# Fitting a β-sheet minibinder to a bacterial head decoration protein

The site on this head decoration protein posed a problem of mixed chemistry. Nonpolar side chains from a helix and nearby strands lay beside a glutamine, a tyrosine and a histidine-bearing loop near the N-terminus. Covering such a surface means displacing water from the greasy parts without stranding the polar groups.

Target sequence: MAAFIHDTVLDQALSYIDSNCENLYICSTQPTTFAEASSTYKLGTKATPSIGAPTNGDSSGRKIVVAAITDGTVSANGTAGFVALTDDSASMLLAVQALNATQVLTSGNTFTLTEFDITIPDPA

Starting binder, 65 residues: MKRRRRVRIETPDGVYEFEAEVEEFSLPAFTIYALEAEIDGEDYYVSLLYDKNGKLIVQALERAN

Structure prediction before any mutation:
């Protein structure tokens, strides 16, 4: 079986995330809705995260890269395990990614994240 | 993952609707289907992008043979 997804389709999807993302939320539990990401599970926020244009994925497909964050604001105590990208104007959850490692966060501090990818792989 | 879905493909020669096994990739903001289909005797790779509301945004066809 030979299957692939045309790069135009991948890039349109990834560009939608880039174009519409207003906030990044670091979360204790995997959010499945905007309200969960922006309130229920929220431990911290980085407004207007820097996201690059679609490029070739490391193994296959296409990706966008969310730039490293050095100045995230922690607003609640907890252990972060997930990051969410949101379009807050539309109350829309765009993407969710598990962290490589959890982080223990204390309200009033900052959080940092290394850069991370959002990849749409080619089908197997 | 592979899923069985009803698919609608538009070409200059007509509209084709059928059930097919598709590779599906989803994020909260969108869903992508990838499949192979035979259309008028030719094999194509078909890629479809749907928004969160189920609206088809992009269709790409590429000859597989």
């Amino acid at each position: 079986m030979a299957a692939f997804i045309h790069d135009t389709v991948l890039d349109q999807a990834l560009s939608y995330i880039d174009s519409n993302c207003e906030n990044l939320y670091i979360c204790s539990t995997q959010p499945t809705t905007f309200a969960e990401a922006s309130s229920t599970y929220k431990l911290g926020t980085k407004a207007t995260p820097s996201i690059g244009a679609p490029t070739n994925g490391d193994s296959s497909g296409r990706k966008i890269v969310v730039a490293a964050i050095t100045d995230g604001t922690v607003s609640a105590n907890g252990t972060a395990g997930f990051v969410a990208l949101t379009d807050d104007s539309a109350s829309m959850l765009l993407a969710v990614q598990a962290l490589n490692a959890t982080q223990v966060l204390t309200s009033g501090n900052t959080f940092t994240l290394t850069e991370f990818d959002i990849t749409i792989p080619d089908p197997a | 993952m592979k899923r069985r879905r009803r698919v609608r493909i538009e070409t200059p020669d007509g509209v084709y609707e059928f059930e097919a096994e598709v590779e599906e990739f989803s994020l909260p903001a969108f869903t992508i289907y990838a499949l192979e289909a035979e259309i008028d005797g030719e094999d194509y790779y078909v890629s479809l992008l749907y928004d969160k509301n189920g609206k088809l945004i992009v269709q790409a066809l590429e000859r597989a043979n």

No experiment stood behind the structures or binding outcomes described here; all were predictions.

In the starting model, binder Phe30 and Ile32 covered a patch formed by target Ile5, Val9, Ala13, Ile17 and Ile120. The binder's Pro28–Ala29 loop rested on the target strand around Leu94, and binder Ser47 hydrogen-bonded to the backbone of target His6. Each candidate was made by substituting binder residues in the current lead, beginning with this design.

## Candidate 1: Glu36Asp and Val58Lys

Glu36Asp with Val58Lys was computed to be favorable, and the candidate became the current lead. On binder strand 5, Lys58 lay against target Val9 and Gln12, as valine had. Lysine's methylenes can cover nonpolar surface while its charge reaches water. On strand 3, the shorter Asp36 still only grazed the target's N-terminus, while binder Tyr45 gained contact with target Met1. Neither substitution could be credited alone.

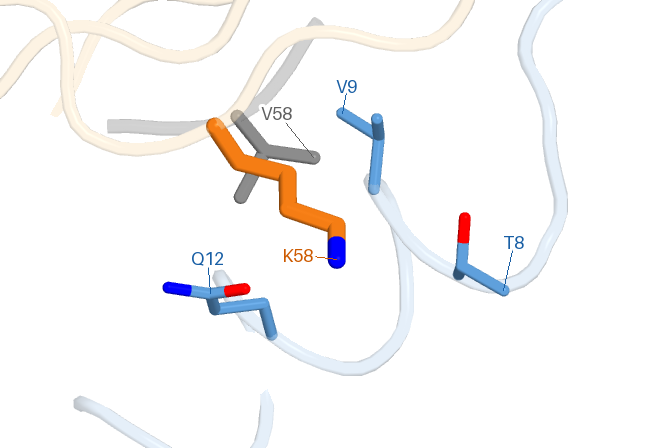
Val58Lys beside target Thr8, Val9 and Gln12, with the old side chain gray, the new one orange and target residues blue. Here and below, any dashes link polar atoms that lie close in one sampled model; the discussion ignores those that don't recur across predictions.

## Candidate 2: Asp43Arg, Ile57Gln and Leu61Lys

Together, Asp43Arg, Ile57Gln and Leu61Lys were computed to be favorable and were carried forward. Binder position 43, on strand 4, had no lasting target contact in either form, and position 61, on strand 5, continued to brush target His6. Where Ile57 had skimmed target Gln12, Gln57 hydrogen-bonded to it through the binder backbone. Binder Tyr45 lost target Met1. These small shifts did not clearly explain the gain.

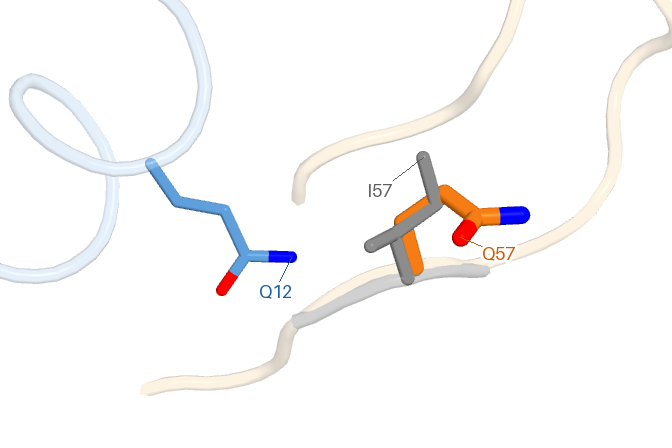
Ile57Gln beside target Gln12.

## Candidate 3: Leu27Tyr and Tyr45Ile

The pairing of Leu27Tyr and Tyr45Ile was computed to be favorable, making this the current lead. On strand 2, leucine's glancing contacts gave way to tyrosine resting on target Ile120. On strand 4, Ile45 kept the contact with target Phe4 without needing a ring. Binder Phe25 shifted from target Ile120 and Pro121 to Ala3 and Ile5, and binder Glu23 from target Pro123 to Ala3. Fuller coverage of the N-terminal loop may have helped.

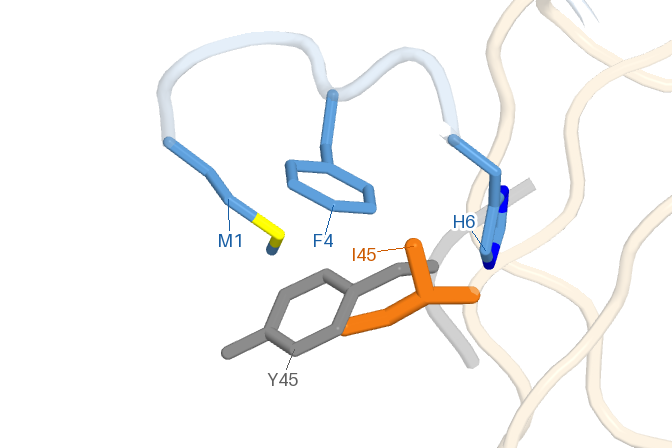
Tyr45Ile with target Met1, Phe4 and His6.

## Candidate 4: Asp36Tyr and Ser47Leu

Asp36Tyr plus Ser47Leu was computed to be strongly unfavorable and was set aside. Binder Ser47, on strand 4, had touched target Ile5 and hydrogen-bonded to the backbone and side chain of His6, whereas binder Asp36 had only grazed target Met1. No reliable binding geometry emerged. Leucine is bulkier than serine and lacks its hydroxyl, a plausible cause, although the tyrosine could have contributed.

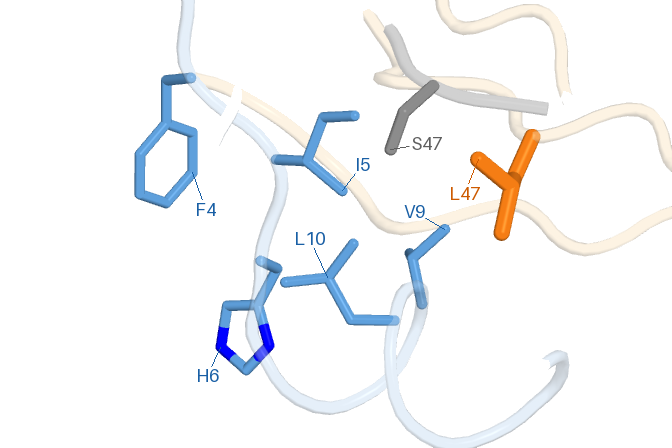
Ser47Leu among target Phe4, Ile5, His6, Val9 and Leu10.

## Candidate 5: Glu23Asp and Lys52Tyr

The effect of Glu23Asp and Lys52Tyr was computed to be roughly neutral, so the current lead stayed. Asp23 on strand 2 still met target Ala3, and Tyr52, in a loop, leaned on target Met92 as lysine had. Either an aliphatic stalk or a ring apparently served beside that methionine.

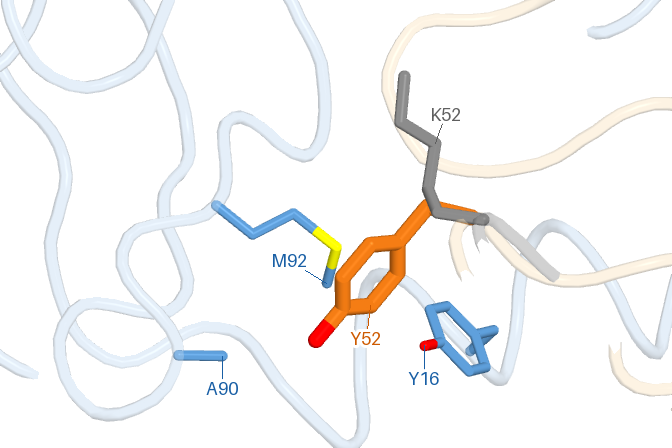
Lys52Tyr with target Tyr16, Ala90 and Met92.

## Candidate 6: Phe25Tyr, Leu49Asn and Lys52Asp

Combining Phe25Tyr, Leu49Asn and Lys52Asp was computed to be highly unfavorable, and none was kept. In the current lead, Phe25 covered target Ala3, Ile5 and Pro123, Leu49 on strand 4 met target Gln12 and Ala13, and Lys52 met target Met92. The candidate could not be placed with confidence. Each substitution added polarity against largely nonpolar surface, suggesting a cost for stripping water from those groups.

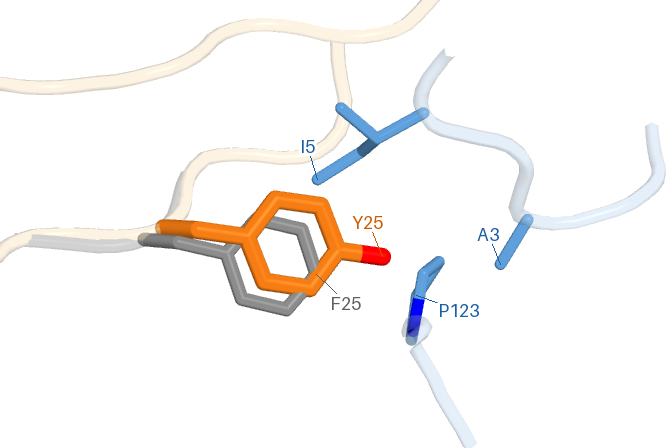
Phe25Tyr with target Ala3, Ile5 and Pro123.

## Candidate 7: Glu23Tyr, Asp36Leu and Leu49Val

The candidate bearing Glu23Tyr, Asp36Leu and Leu49Val was computed to be strongly unfavorable and was dropped. Its position on the target was uncertain. Shorter, β-branched valine may have failed to reach target Gln12 and Ala13 as leucine had, but replacing the binder's acids near target Ala3 and Met1 could also have mattered.

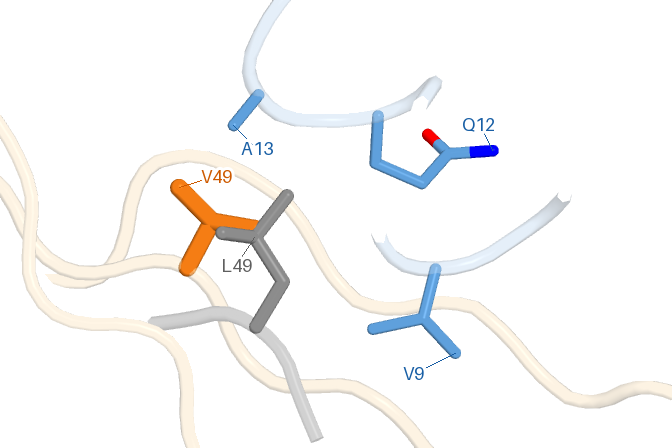
Leu49Val facing target Val9, Gln12 and Ala13.

## Candidate 8: Phe30Asp, Ile32Thr and Ala34Lys

Phe30Asp, Ile32Thr and Ala34Lys, all on strand 3, were computed to be very unfavorable as a set and were discarded. Binder Phe30 and Ile32 had covered the central nonpolar patch, with Ala34 at its rim. The modelled binder now sat differently: Asp30 hydrogen-bonded to target Ser50, Thr32 brushed target Lys46 and Thr48, and Lys34 formed a salt bridge with target Asp71. These polar contacts apparently could not replace the lost hydrophobic burial.

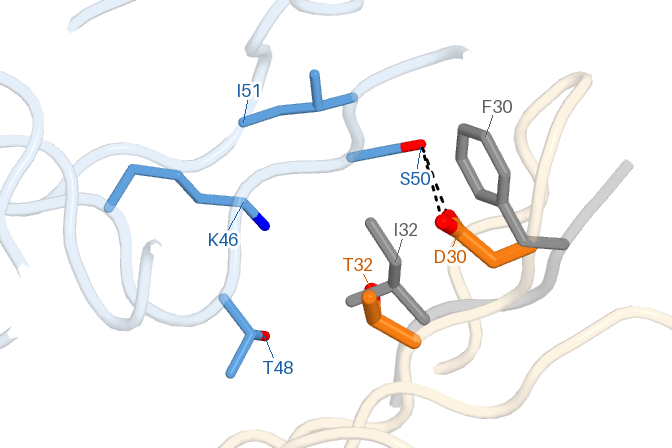
Phe30Asp and Ile32Thr with target Lys46, Thr48, Ser50 and Ile51, the old binder overlaid on the new pose.

## Candidate 9: Ile32Tyr and Asp36Leu

Introducing Ile32Tyr and Asp36Leu was computed to be strongly unfavorable, leaving the current lead in place. Binder Ile32 had fitted against target Ile5 and Val9, with binder Asp36 at the periphery. No dependable complex was predicted, perhaps because tyrosine was too large for that space. However, every candidate with a bulky residue at 36 fared badly, so its role stayed unresolved.

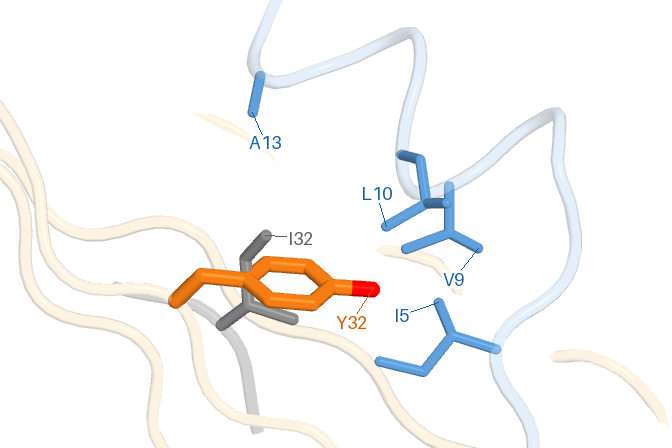
Ile32Tyr among target Ile5, Val9, Leu10 and Ala13.

## Candidate 10: Ala29Arg and Arg43Lys

Ala29Arg with Arg43Lys was computed to be highly unfavorable and went no further. The binder's loop alanine had nestled against target Tyr16, Met92 and Leu94, and the candidate had no well-defined placement. Since Arg43Lys conserved charge away from the interface, crowding by the long, charged Arg29 seemed the likelier cause.

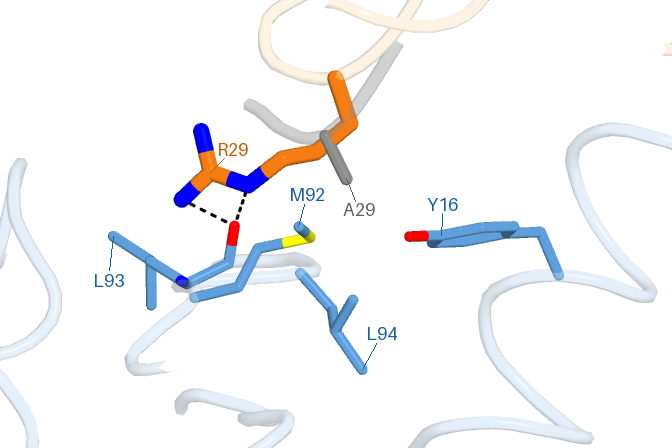
Ala29Arg with target Tyr16, Met92, Leu93 and Leu94.

## Candidate 11: Phe25Ile and Val46Lys

Made together, Phe25Ile and Val46Lys were computed to be strongly unfavorable and were rejected. Ile25 kept target Ile5 and reached Ile120, but gave up Ala3 and Pro123. On strand 4, Lys46 lost valine's light touch on target Phe4 and His6. Binder Tyr27 gained contacts, including a hydrogen bond to the backbone of target Thr119. Meanwhile, binder Ile32 lost target Val9, binder Ile45 lost target Phe4, and binder Ser47 lost its bond to the target His6 side chain. Loosening around the N-terminal segment probably outweighed the gains.

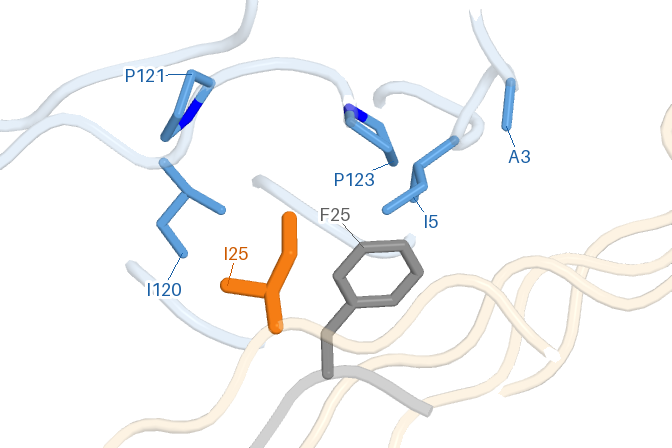
Phe25Ile with target Ala3, Ile5, Ile120, Pro121 and Pro123.

## Candidate 12: Tyr33Trp and Gln57Ile

Tyr33Trp and Gln57Ile were computed to be favorable, and both entered the current lead. Neither ring at position 33, on strand 3, made sustained target contact. Gln57 by now only skimmed target Gln12, whereas the restored isoleucine lay against both Gln12 and Tyr16; binder Ala29 lost its contact with that tyrosine. Added nonpolar contact may have helped, but removing Ile57 had also been part of a favorable candidate. Its value may have depended on context, or the accompanying substitutions may have driven the gains.

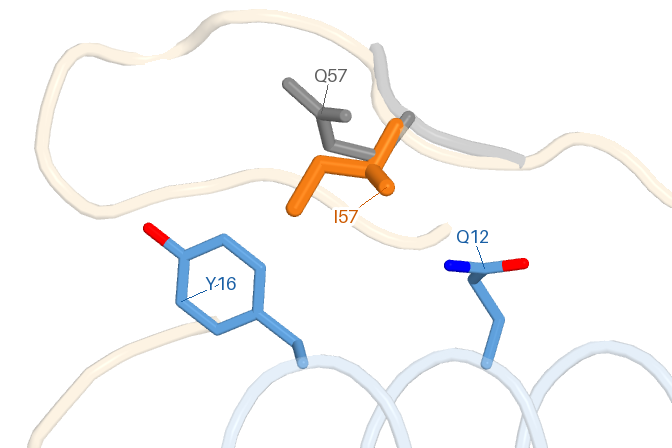
Gln57Ile beside target Gln12 and Tyr16.

## Candidate 13: Ile32Leu and Ala60Phe

The combination of Ile32Leu and Ala60Phe was computed to be very unfavorable and was not retained. Leu32 held target Ile5 but lost Val9, while Phe60 on strand 5 met target His6 as alanine had. Binder Ala34 gained target Ile5. Binder Ser47 gained target Val9 and a bond to the Phe4 backbone, but lost its bond to the His6 side chain. Altered branching at 32 or bulk beside the histidine could each have disturbed the fit.

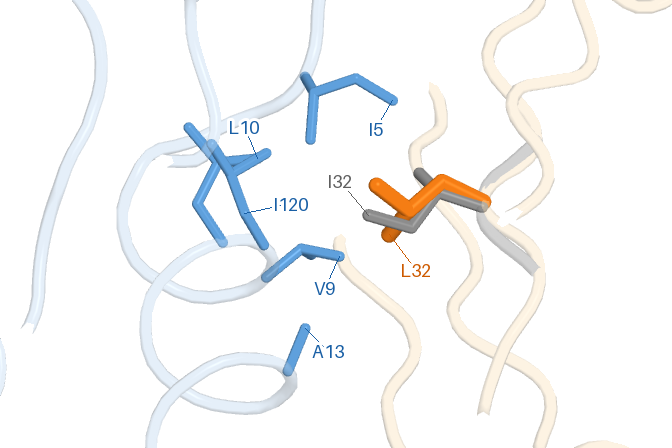
Ile32Leu among target Ile5, Val9, Leu10, Ala13 and Ile120.

## Candidate 14: Leu49Asn, Asp51Asn and Glu62Gln

As a group, Leu49Asn, Asp51Asn and Glu62Gln were computed to be strongly unfavorable, and the current lead stood. Binder Leu49 had covered target Gln12 and Ala13, Asp51 had grazed target Tyr16, and Glu62 had rested on target His6. The new complex was too uncertain to interpret. Asparagine at 49 had also featured in candidate 6, suggesting a need for nonpolar cover there, though neutralizing the acids might have hurt too.

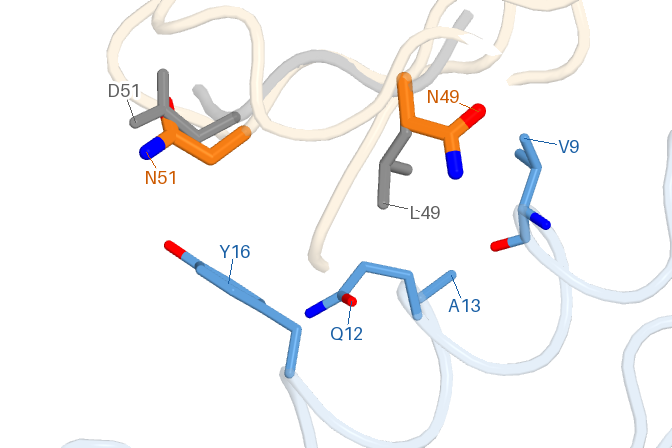
Leu49Asn and Asp51Asn overlaid on the earlier design's pose, with target Val9, Gln12, Ala13 and Tyr16.

## Candidate 15: Ser47Val and Lys58Ala

Ser47Val alongside Lys58Ala was computed to be highly unfavorable, and neither was adopted. No trustworthy arrangement was found. Valine lacks the hydroxyl that serine had offered target His6, and alanine lacks the stalk that had spanned target Val9 and Gln12. Either loss could have been responsible.

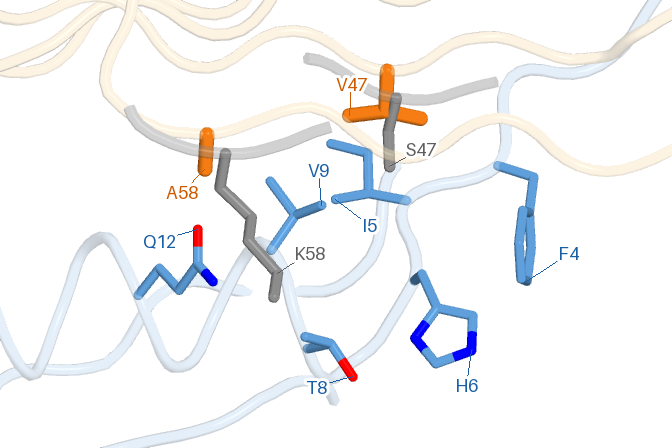
Ser47Val and Lys58Ala with target Phe4, Ile5, His6, Thr8, Val9 and Gln12.

## Candidate 16: Tyr27Lys and Ala34Gly

The candidate with Tyr27Lys and Ala34Gly was computed to be strongly unfavorable and was set aside. Binder Tyr27 had covered target Ile120, and Ala34 had lightly touched target Ala3, Phe4 and Ile5. With the binding geometry unresolved, the explanation was tentative: lysine put charge near a nonpolar residue, and flexible glycine tends to destabilize β-strands.

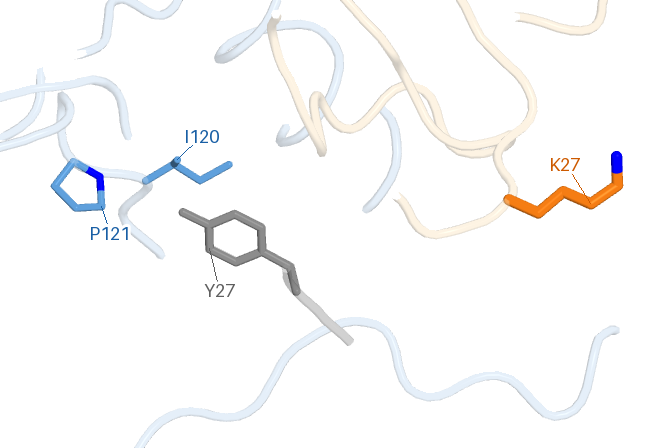
Tyr27Lys overlaid on the earlier design's pose, beside target Ile120 and Pro121.

## Candidate 17: Tyr27Thr, Ser47Thr and Glu62His

Jointly, Tyr27Thr, Ser47Thr and Glu62His were computed to be very unfavorable and were dropped. The prediction gave no convincing placement. Thr27 may have been too short to cover target Ile120, and the other substitutions both altered partners of target His6. Thr47 retained a hydroxyl but added a methyl, whose effect could not be separated from the rest.

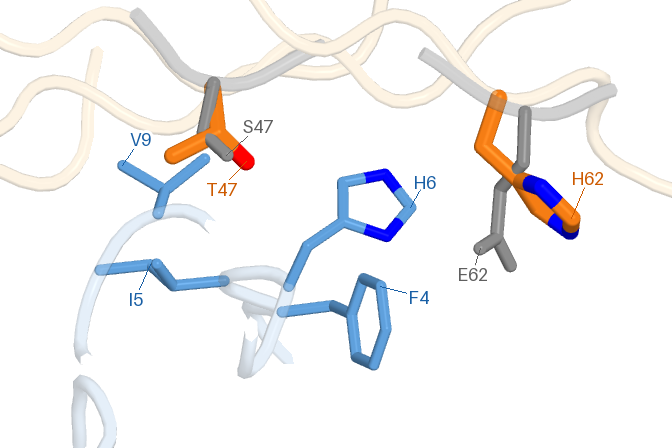
Ser47Thr and Glu62His with target Phe4, Ile5, His6 and Val9.

## Candidate 18: Lys58Ala and Ala60Leu

Lys58Ala plus Ala60Leu was computed to be strongly unfavorable and was not kept. Ala58 still met target Gln12 but no longer Val9, and binder Ile57 lost target Gln12. Leu60 stayed against target His6, which gained a hydrogen bond from binder Glu62, while binder Ser47 picked up target Val9. Thinner coverage of the helix or crowding at the histidine may have outweighed those additions.

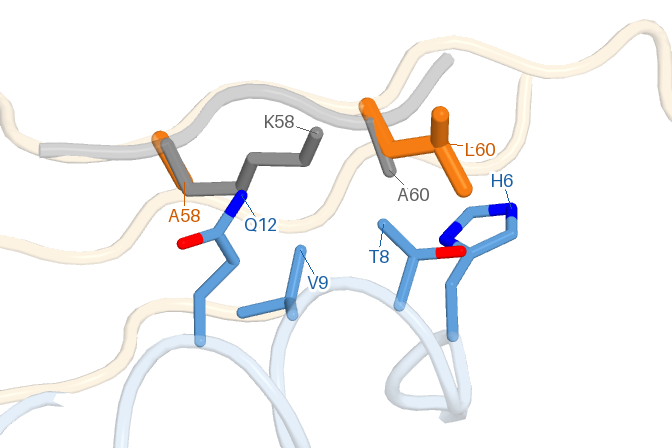
Ala60Leu and Lys58Ala with target His6, Thr8, Val9 and Gln12.

## The resulting design

Candidate 12 was the best overall, computed to be far more favorable than the start, with a confidently predicted interface. It carried Leu27Tyr, Tyr33Trp, Glu36Asp, Asp43Arg, Tyr45Ile, Val58Lys and Leu61Lys, with position 57 back at isoleucine.

Final sequence: MKRRRRVRIETPDGVYEFEAEVEEFSYPAFTIWALDAEIDGERYIVSLLYDKNGKLIKQAKERAN

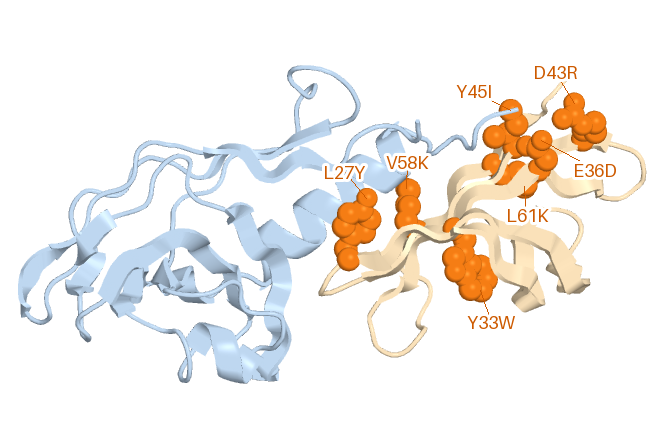
The whole final complex, with the target pale blue, the binder pale orange and side chains that differ from the start as orange spheres.

## What this target wants from a binder

Because substitutions always came in groups, preferences at single positions remained inferences. The predictions favored a closely fitted nonpolar center: binder Phe30 against target Ala13, Ile17 and Ile120, Ile32 against target Ile5 and Val9, and Leu49 on the target helix. Around it, they favored rings at binder positions 25 and 27, covering target Ile5, Pro123 and Ile120, and long aliphatic portions at 57 and 58 along the helix. Isoleucine at binder position 45 sufficed for target Phe4.

At target His6, the predictions favored a small hydrogen-bonding partner, binder Ser47, with Ala60 and Glu62 alongside. The binder's Pro28–Ala29 loop suited the strand around target Leu94, while peripheral binder positions 23 and 52 tolerated aspartate and tyrosine, respectively. The predictions disfavored candidates that added bulk at binder positions 29, 47 or 60, put polar groups into the nonpolar center, reshaped Ile32, or shortened the side chains at 25, 27, 49 or 58.